# Reading an antibody interface on the toxin CcdB

The surface of CcdB that this antibody covers centres on a short helix and the loop that follows it, flanked by a strand and neighbouring loops. It offers charged side chains, nonpolar patches and exposed backbone.

Target sequence: MARFDVFLGSGNAPYLLDVQANELSDLNTRVVVPLIPVSEAPKPAQALNPIFKVDGAQCVMVTQYLAAIPAKTLKKATCSLADRRDEITAALDLLFFGF

Starting antibody Fv, with heavy-chain and light-chain variable domains: VH: DVQLQESGPSLVKPSQTLSLTCSVTGDSIINRSWSWIRKFPGNRLEYMGYVFVFGDTLYNPSLKSRISITRDTSKNQYYLDLNSVTTEDTATYYCANYSGDYWGQGTLVTVSA VL: DIVLTQSPATLSVTPGNSVSLSCRASQSVDDWLHWYQQKSHESPRLLIKYASELASGIPSRFSGSGSGTDFTLSINSVETEDFGMYFCQQFDENTSTFGGGTKLEIK

Here is the predicted structure of the unmutated complex.
């Protein structure tokens, strides 16, 4: 498992985006951000809530709902958004630093 | 196949709280975001508010001091409470999912002494 | 608050002809605008989502266009079942609003 891998979630968060640094892969937890269908989300704030295509569906990265979860609950990644890392890191920077 | 059904009183007295239930079948309510909308006499629609898939709510500012939207995932229901009603709250009330694909049939609520 | 102004208020048309309905927003809503049909004594029915995407089960004679502040619903070759009210709905980060509606009626 690697940073920017996307995992299956459950219920209200069908996908989880792994945003934790690879250098911290030995921790018992990982920080993830929900990816939810655009149909279930309020209008995305531009840089804070980028939209990605995951398994053929348009999903919103709901950055303000990030959470730490037990690493062992993350099974097989369905895809990776590493090619979109600049948008993901910009959203996290906006959340934590405001710019 | 998702289906929604409103239930509650058809008549409420002024100053009371209007309480409605939306019963959902065909999906778990934790999987979606859910709205309340009302239609006044004269065909004017008003968006009242929604409960987000994670449980947060967002309300129409004109209603913010009087409205509450809640949900009970064990019953697969979500609710509208509108406090301190007046005759101007007489309308047909709809529940719907946030994206608007599924609507209940609507329930007419009359506010009258 | 974002105000949606629909025009005309009433549109009379002979079945078989085509019509266009207008929705104008007081501020940009990008493409976050939906169109609904509501017939007498029925619930609203989603026709178009995100300005131009046809909703599931809606006939291809319906189409949507526009972005920002100016939006159009087009009905190609109106059928008798199409008469009724049409509403646009916008979403912003804070809330949602509806337009005042356009009544489509037989000429």
């Amino acid at each position: 498992m690697a940073r920017f891998d996307v995992f299956l979630g459950s219920g209200n968060a069908p996908y989880l985006l792994d945003v934790q640094a690879n250098e911290l892969s030995d921790l018992n937890t990982r920080v993830v951000v929900p990816l939810i269908p655009v149909s279930e989300a309020p209008k995305p704030a531009q840089a804070l809530n980028p939209i990605f295509k995951v398994d053929g569906a348009q999903c919103v990265m709901v950055t303000q709902y990030l959470a730490a979860i037990p690493a062992k609950t993350l099974k097989k990644a369905t895809c990776s958004l590493a090619d979109r890392r600049d948008e993901i890191t910009a959203a996290l920077d906006l959340l934590f630093f405001g710019f | 196949d998702v289906q929604l059904q409103e239930s509650g009183p058809s008549l409420v007295k002024p100053s009371q709280t209007l309480s409605l239930t939306c019963s959902v079948t065909g999906d778990s309510i934790i999987n979606r975001s859910w709205s309340w909308i009302r239609k006044f006499p004269g065909n004017r629609l008003e968006y009242m508010g929604y409960v987000f898939v994670f449980g947060d709510t967002l309300y129409n500012p004109s209603l913010k001091s009087r409205i509450s939207i809640t949900r009970d995932t064990s019953k697969n229901q979500y609710y509208l409470d509108l406090n301190s009603v007046t005759t101007e709250d007489t309308a047909t009330y709809y529940c719907a999912n946030y994206s608007g694909d599924y609507w209940g049939q609507g329930t007419l609520v009359t506010v009258s002494a | 608050d974002i105000v949606l102004t629909q025009s005309p208020a009433t549109l009379s048309v002979t079945p078989g002809n085509s019509v266009s309905l207008s929705c104008r927003a007081s501020q940009s809503v990008d493409d976050w605008l939906h169109w609904y049909q509501q017939k007498s004594h029925e619930s609203p029915r989603l026709l178009i989502k995100y300005a131009s995407e046809l909703a599931s089960g809606i006939p291809s004679r319906f189409s949507g266009s526009g972005s920002g502040t100016d939006f159009t619903l087009s009905i190609n070759s109106v059928e008798t079942e199409d008469f009724g009210m049409y509403f646009c709905q916008q979403f912003d980060e804070n809330t949602s609003t509806f337009g005042g509606g356009t009544k489509l009626e037989i000429k």

All structures and binding outcomes described here are computed rather than measured. Numbering runs sequentially along each chain and follows no antibody scheme. Antibody residues are marked heavy-chain or light-chain, and the rest belong to the target. Each trial makes one substitution in the running best, initially the starting design.

## Heavy-chain Ile30→Met

Heavy-chain Ile30, in the binding loop CDR-H1, rests against the target's Gly11. Would methionine here improve predicted binding?

No, it is a lateral change, and isoleucine stays. Methionine only grazes Gly11 and Asn12, so its extra reach seems to find little to hold.

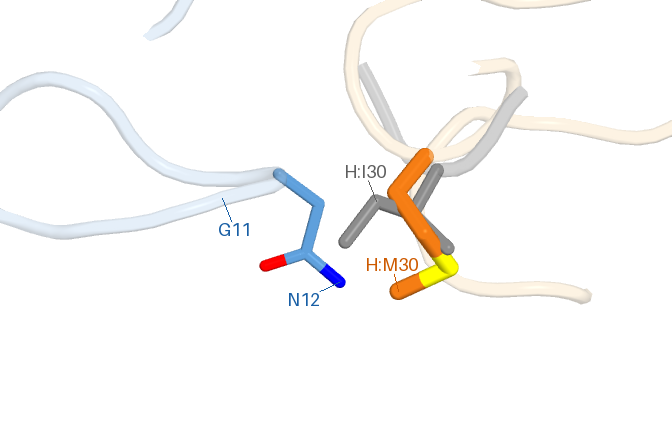
Heavy-chain Ile30→Met beside Gly11 and Asn12, with the old side chain gray, the new one orange and target residues blue. Only one of the repeated predictions is pictured each time, with dashes for its possible hydrogen bonds; the description keeps to bonds found in a majority of the models.

## Heavy-chain Ser99→Gln

Heavy-chain Ser99, in CDR-H3, sits against Ser39 of the target's helix. What does glutamine do to affinity?

Predicted affinity falls sharply, and serine is kept. The variant has no reliable bound structure to inspect, but the longer side chain may not fit so close to the helix.

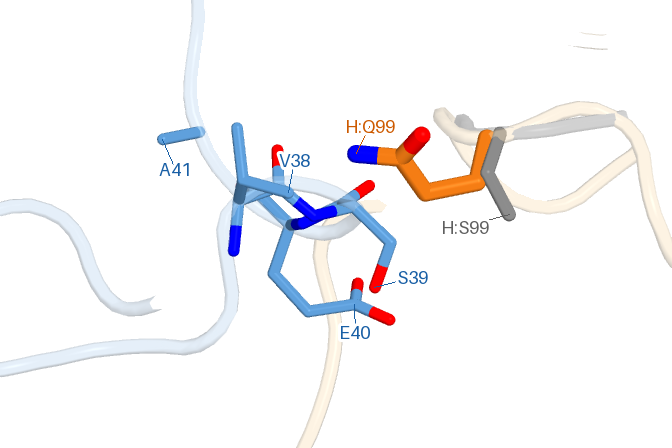
Heavy-chain Ser99→Gln laid onto the earlier design's pose, with target Val38, Ser39, Glu40 and Ala41.

## Light-chain Asp30→Ile

Light-chain Asp30, in CDR-L1, forms a salt bridge with the target's Lys43. Is an isoleucine variant predicted to bind more strongly?

No, it appears to bind more weakly and is set aside. Isoleucine makes no lasting target contact, and light-chain Trp32 loses its packing against Pro42. The likely cost is removing the negative charge that pairs with the lysine.

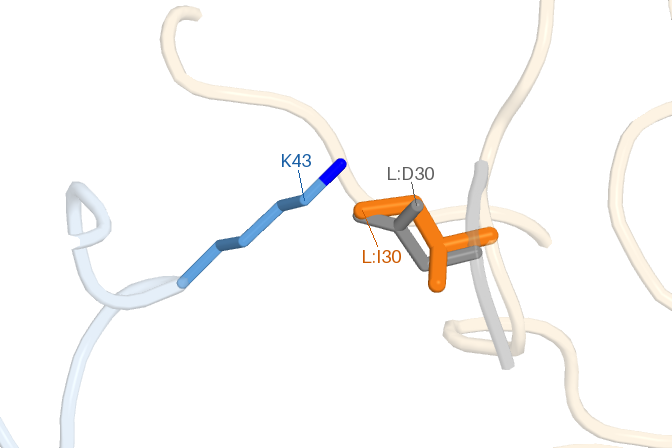
Light-chain Asp30→Ile with target Lys43.

## Heavy-chain Arg32→Leu

Heavy-chain Arg32, in CDR-H1, lies against the target's Glu40 and forms a salt bridge with it. Would swapping in leucine improve on the running best?

No, the prediction is a large setback, so arginine stays. No trustworthy pose emerges. Leucine offers a nonpolar surface but no positive charge, which probably leaves Glu40 poorly compensated at the interface.

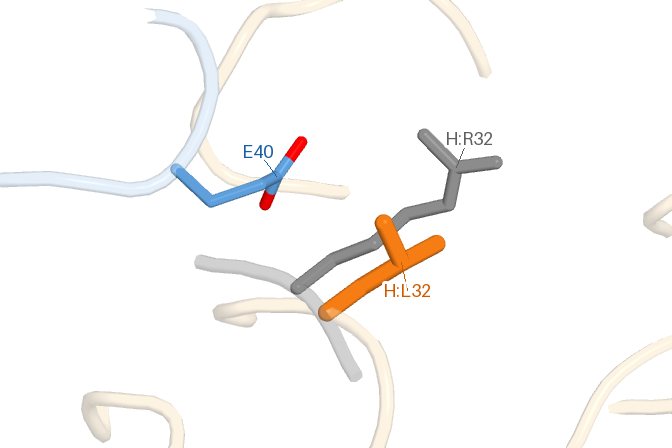
Heavy-chain Arg32→Leu with target Glu40.

## Heavy-chain Phe54→Val

Heavy-chain Phe54, in CDR-H2, spreads over the target's Asn12, Ala13, Pro34, Ile36 and Tyr65. How does the smaller valine affect affinity?

There is no discernible effect on computed affinity, and phenylalanine remains. Valine meets Pro14, Pro34 and Tyr65, while heavy-chain Val53 picks up Ile36 and heavy-chain Ser99 leaves Ser39. The interface seems to resettle enough to offset the missing ring.

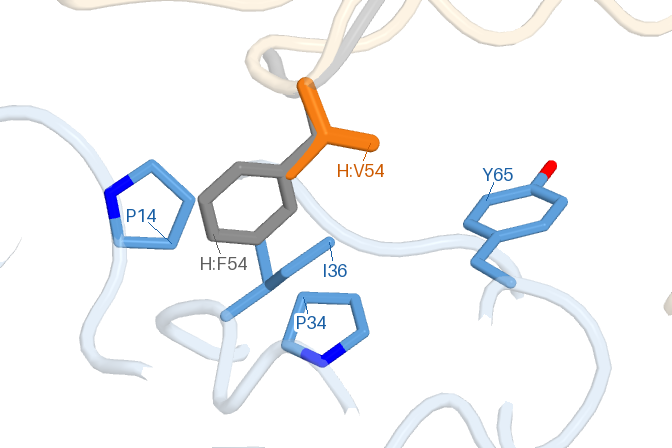
Heavy-chain Phe54→Val, with the old binder laid onto the new pose, near target Pro14, Pro34, Ile36 and Tyr65.

## Light-chain Glu93→Arg

Light-chain Glu93, in CDR-L3, only brushes the target's Lys43. With arginine reversing its charge, is the antibody predicted to bind more strongly?

Yes, modelled binding is stronger, and this variant becomes the running best. Arginine packs against Ala45, and heavy-chain Phe52 gains contact with Ala41. No new salt bridge appears, so the benefit may come from packing or simply from removing the glutamate.

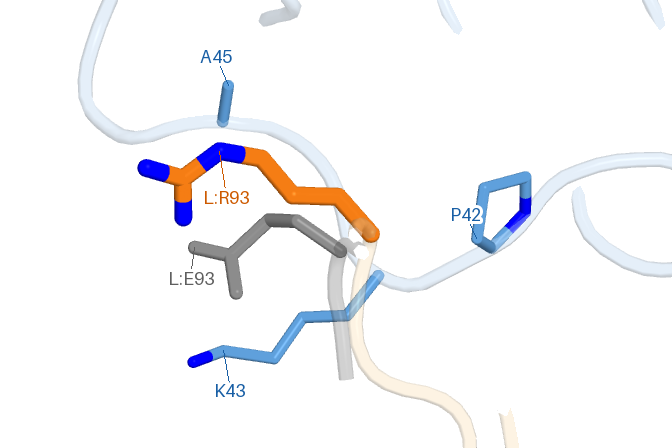
Light-chain Glu93→Arg with target Pro42, Lys43 and Ala45.

## Heavy-chain Tyr98→Phe

Heavy-chain Tyr98, in CDR-H3, now lies along the target's Glu40, Ala41 and Pro42. Would phenylalanine, which lacks only the hydroxyl, improve predicted binding?

Yes, it is an improvement and is carried forward. The ring touches the same residues, so the contacts do not explain the gain. One possibility is that the hydroxyl has to shed water on binding without finding a good hydrogen-bond partner.

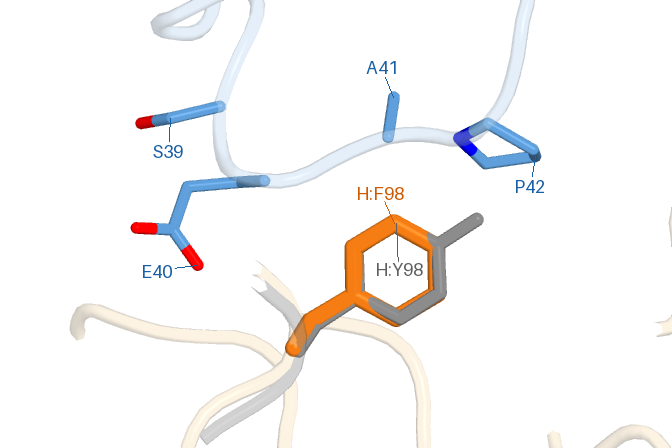
Heavy-chain Tyr98→Phe with target Ser39, Glu40, Ala41 and Pro42.

## Light-chain Phe91→Trp

In the running best, light-chain Phe91 of CDR-L3 hydrogen-bonds to the target's Lys43, backbone to backbone. What effect does the larger tryptophan have on affinity?

Predicted affinity decreases, and phenylalanine stays. The hydrogen bond gives way to a glancing contact with Lys43, although heavy-chain Phe52 gains packing against Pro42. A side chain can influence where its own backbone sits, and this one may nudge the loop out of position.

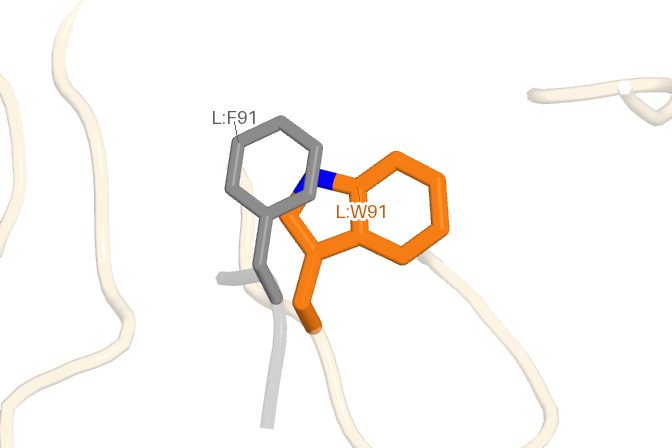
Light-chain Phe91→Trp, with no target residue close enough to be drawn.

## Heavy-chain Ser33→Val

Heavy-chain Ser33, in CDR-H1, hydrogen-bonds through its backbone to the target's Glu40, and also bonds to that residue's backbone. Is a valine variant predicted to bind more strongly?

No, it appears to bind far more weakly and is dropped. Its placement on the target is uncertain. Valine has no hydroxyl and adds a branch, so it plausibly removes hydrogen bonding while crowding Glu40.

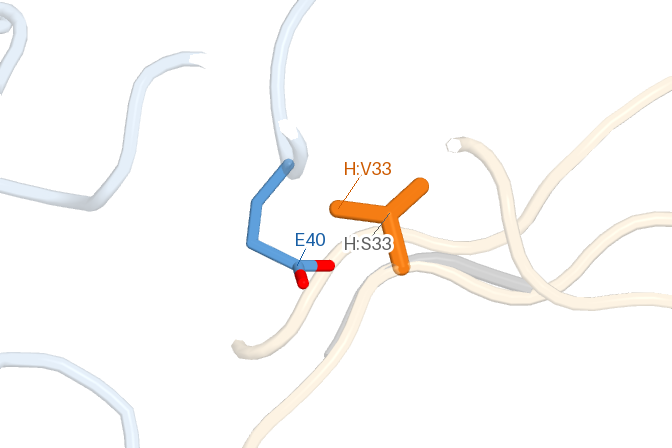
Heavy-chain Ser33→Val laid onto the earlier design's pose, with target Glu40.

## Light-chain Trp32→Phe

Light-chain Trp32, in CDR-L1, covers the target's Pro42, Lys43 and Pro44. Would trading it for phenylalanine improve on the running best?

No, predicted binding is about level, and tryptophan is retained. The smaller ring gives up Pro42 but still lies against Lys43 and Pro44, which suggests that either aromatic face serves this loop.

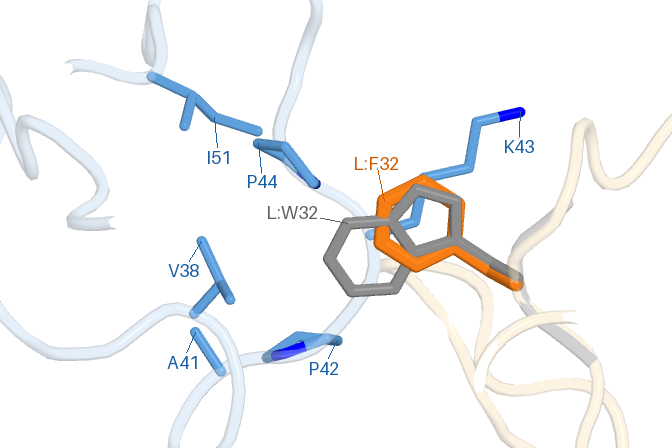
Light-chain Trp32→Phe with target Val38, Ala41, Pro42, Lys43, Pro44 and Ile51.

## Heavy-chain Arg32→Ile

Heavy-chain Arg32 still pairs with the target's Glu40 through packing and a salt bridge. How does affinity respond to isoleucine?

Computed affinity drops steeply, so arginine is kept. The complex cannot be modelled with confidence. Leucine and isoleucine branch differently yet fare alike, pointing to the loss of arginine's charge and reach as the likely cause.

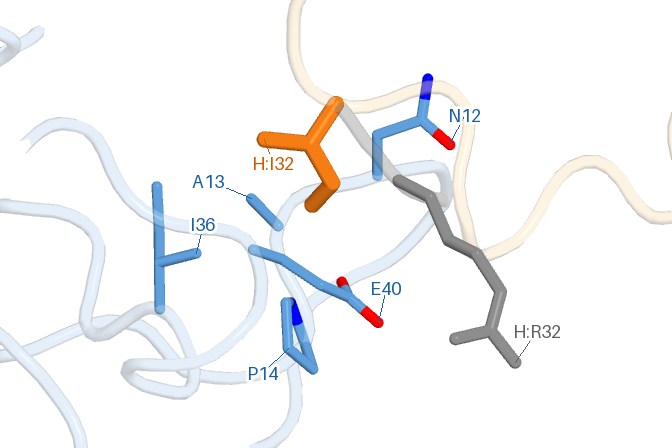
Heavy-chain Arg32→Ile with target Asn12, Ala13, Pro14, Ile36 and Glu40.

## Heavy-chain Phe52→His

Heavy-chain Phe52, in CDR-H2, nestles among the target's Ile36, Ala41 and Tyr65. Is binding predicted to be stronger with histidine?

No, it appears weaker, and phenylalanine stays. Histidine only skims Ile36, Glu40 and Ala41. Heavy-chain Ser33 gains packing against Glu40, but heavy-chain Arg32 loses its salt bridge, and heavy-chain Phe54 and Asp56 lose packing against Ala13 and Tyr65, respectively. A smaller, more polar ring probably fills this nonpolar patch poorly and unsettles its neighbours.

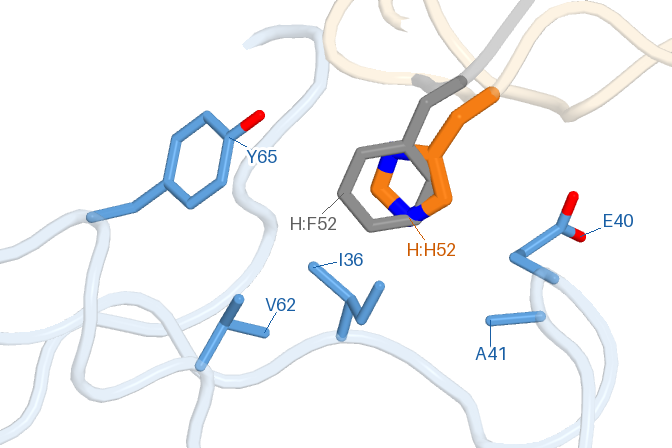
Heavy-chain Phe52→His with target Ile36, Glu40, Ala41, Val62 and Tyr65.

## Light-chain Phe91→Val

Light-chain Phe91 holds the backbone of the target's Lys43 through its own backbone. Would the compact valine make an improvement?

No, it is a predicted setback and is not kept. The hydrogen bond disappears, leaving valine scarcely in contact with Lys43. Heavy-chain Phe52 gains Pro42, but packing is lost between heavy-chain Phe54 and Val62, light-chain Asp30 and Lys43, and light-chain Trp32 and Pro42. Since larger and smaller replacements both lose the bond, phenylalanine may be the size that positions this loop.

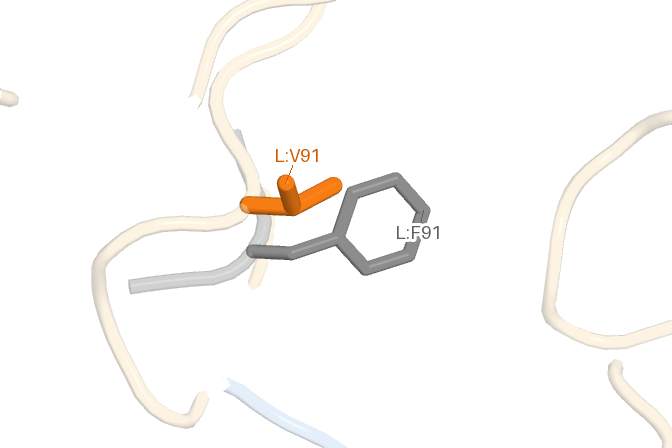
Light-chain Phe91→Val, with no target residue near enough to be shown.

## Heavy-chain Asn31→Arg

Heavy-chain Asn31, in CDR-H1, leans on the target's Gly11. What does the longer, positively charged arginine do to affinity?

Predicted affinity increases, and the variant becomes the running best. Arginine hydrogen-bonds to the backbone of Gly9 and Gly11 and packs against Asn12 and Pro14. Heavy-chain Ile30 and Val53 gain bonds from their backbones to Asn12, and that valine also reaches Ile36. Glycine leaves backbone carbonyls accessible, so arginine's hydrogen-bond donors probably help secure this target loop.

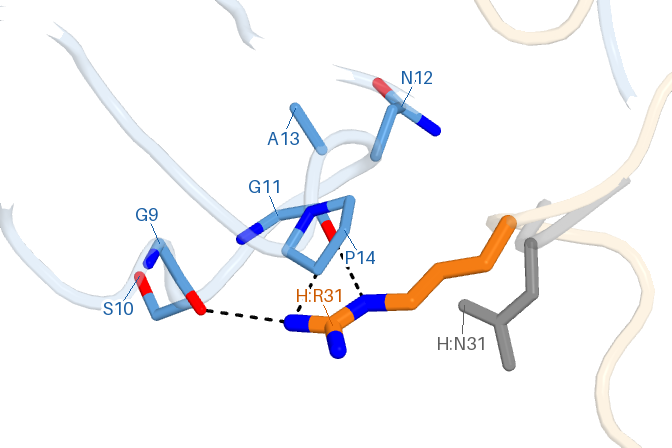
Heavy-chain Asn31→Arg with the target loop from Gly9 to Pro14.

## Heavy-chain Ser33→Asn

Heavy-chain Ser33 retains its hydrogen bonds with the target's Glu40. Is a variant with asparagine, another polar residue, predicted to bind more strongly?

No, it appears much weaker, and serine remains. There is no dependable pose to examine. With valine and asparagine both faring badly, polarity alone seems insufficient, and the site probably needs serine's small size and particular geometry.

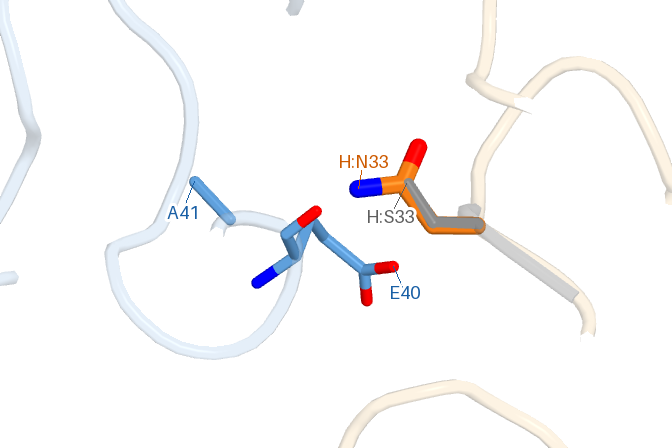
Heavy-chain Ser33→Asn laid onto the earlier design's pose, with target Glu40 and Ala41.

## Heavy-chain Phe98→Glu

Heavy-chain Phe98 presses against the target's Glu40, Ala41 and Pro42. Would glutamate here improve on the running best?

No, it is a severe setback in predicted binding, and phenylalanine stays. No convincing bound arrangement is found. The substitution removes the ring and would put a negative charge near Glu40, and either could account for the loss.

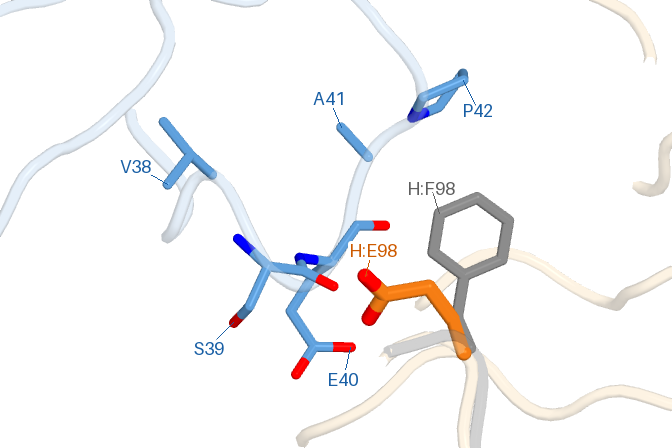
Heavy-chain Phe98→Glu laid onto the earlier design's pose, with target residues Val38 to Pro42.

## Heavy-chain Phe52→Trp

Heavy-chain Phe52 still contacts the target's Ile36, Ala41 and Tyr65. How does enlarging it to tryptophan affect affinity?

Modelled affinity decreases, so the running best is unchanged. Tryptophan packs against Ile36, Val62 and Tyr65 and hydrogen-bonds to the backbone of Glu40. However, heavy-chain Ile30 loses its bond to Asn12, and heavy-chain Asp56 its packing against Tyr65. Accommodating the bulk may cost more than the new contacts return.

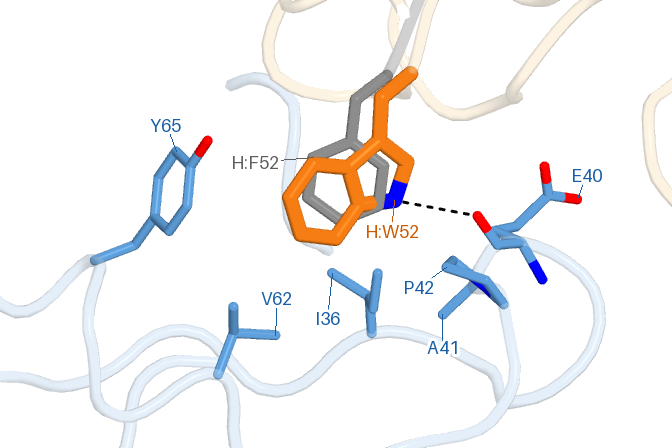
Heavy-chain Phe52→Trp with target Ile36, Glu40, Ala41, Pro42, Val62 and Tyr65.

## Light-chain Arg93→Ile

In the running best, light-chain Arg93 makes only faint contact with the target's Pro42. Is an isoleucine variant predicted to bind more strongly?

No, it appears comparable, and arginine stays. Isoleucine just brushes Pro42 and Lys43. Positive charge seems unnecessary here, so the earlier gain may owe more to losing glutamate than to adding arginine.

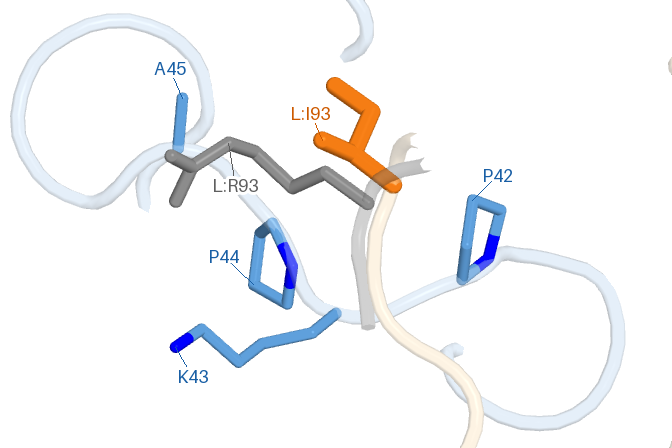
Light-chain Arg93→Ile with target Pro42, Lys43, Pro44 and Ala45.

## Light-chain Glu93→Arg with heavy-chain Tyr98→Phe and Asn31→Arg

The best design overall carries these three substitutions. It is predicted to bind far better than the starting antibody, and its interface is modelled with confidence.

Final sequence: VH: DVQLQESGPSLVKPSQTLSLTCSVTGDSIIRRSWSWIRKFPGNRLEYMGYVFVFGDTLYNPSLKSRISITRDTSKNQYYLDLNSVTTEDTATYYCANFSGDYWGQGTLVTVSA VL: DIVLTQSPATLSVTPGNSVSLSCRASQSVDDWLHWYQQKSHESPRLLIKYASELASGIPSRFSGSGSGTDFTLSINSVETEDFGMYFCQQFDRNTSTFGGGTKLEIK

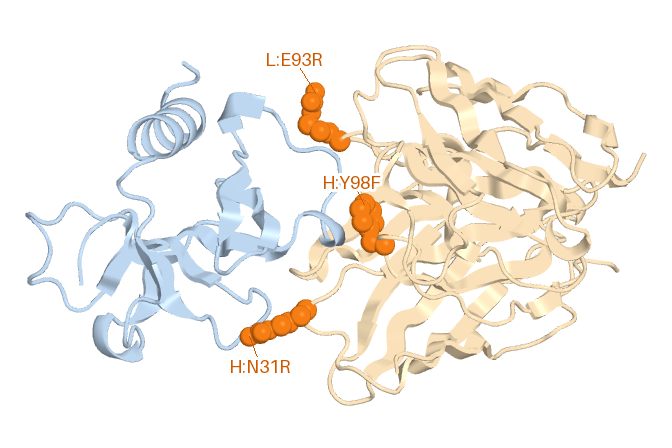
The whole final complex, with the target pale blue, the antibody pale orange and the side chains that differ from the start as orange spheres.

## What does CcdB want from a binder?

The predictions favor, above all, a close fit around the target's Glu40 and its helix. That means arginine at heavy-chain 32 for the salt bridge, serine at heavy-chain 33 for hydrogen bonding, a small residue such as serine at heavy-chain 99, and phenylalanine at heavy-chain 98.

Around this centre, they favor arginine at heavy-chain 31 to engage the backbone of Gly9 and Gly11, and phenylalanine at heavy-chain 52 against Ile36 and Tyr65. The target's Lys43 is best served by light-chain Asp30 for its charge and light-chain Phe91 for its backbone. There is more freedom at heavy-chain 30 and 54 among the nonpolar residues tried, at light-chain 32 between tryptophan and phenylalanine, and at light-chain 93 between arginine and isoleucine.

The predictions disfavor replacing the salt-bridge partners with nonpolar residues, enlarging the serines beside the helix, resizing the rings at heavy-chain 52 or light-chain 91, and placing glutamate at heavy-chain 98 or light-chain 93.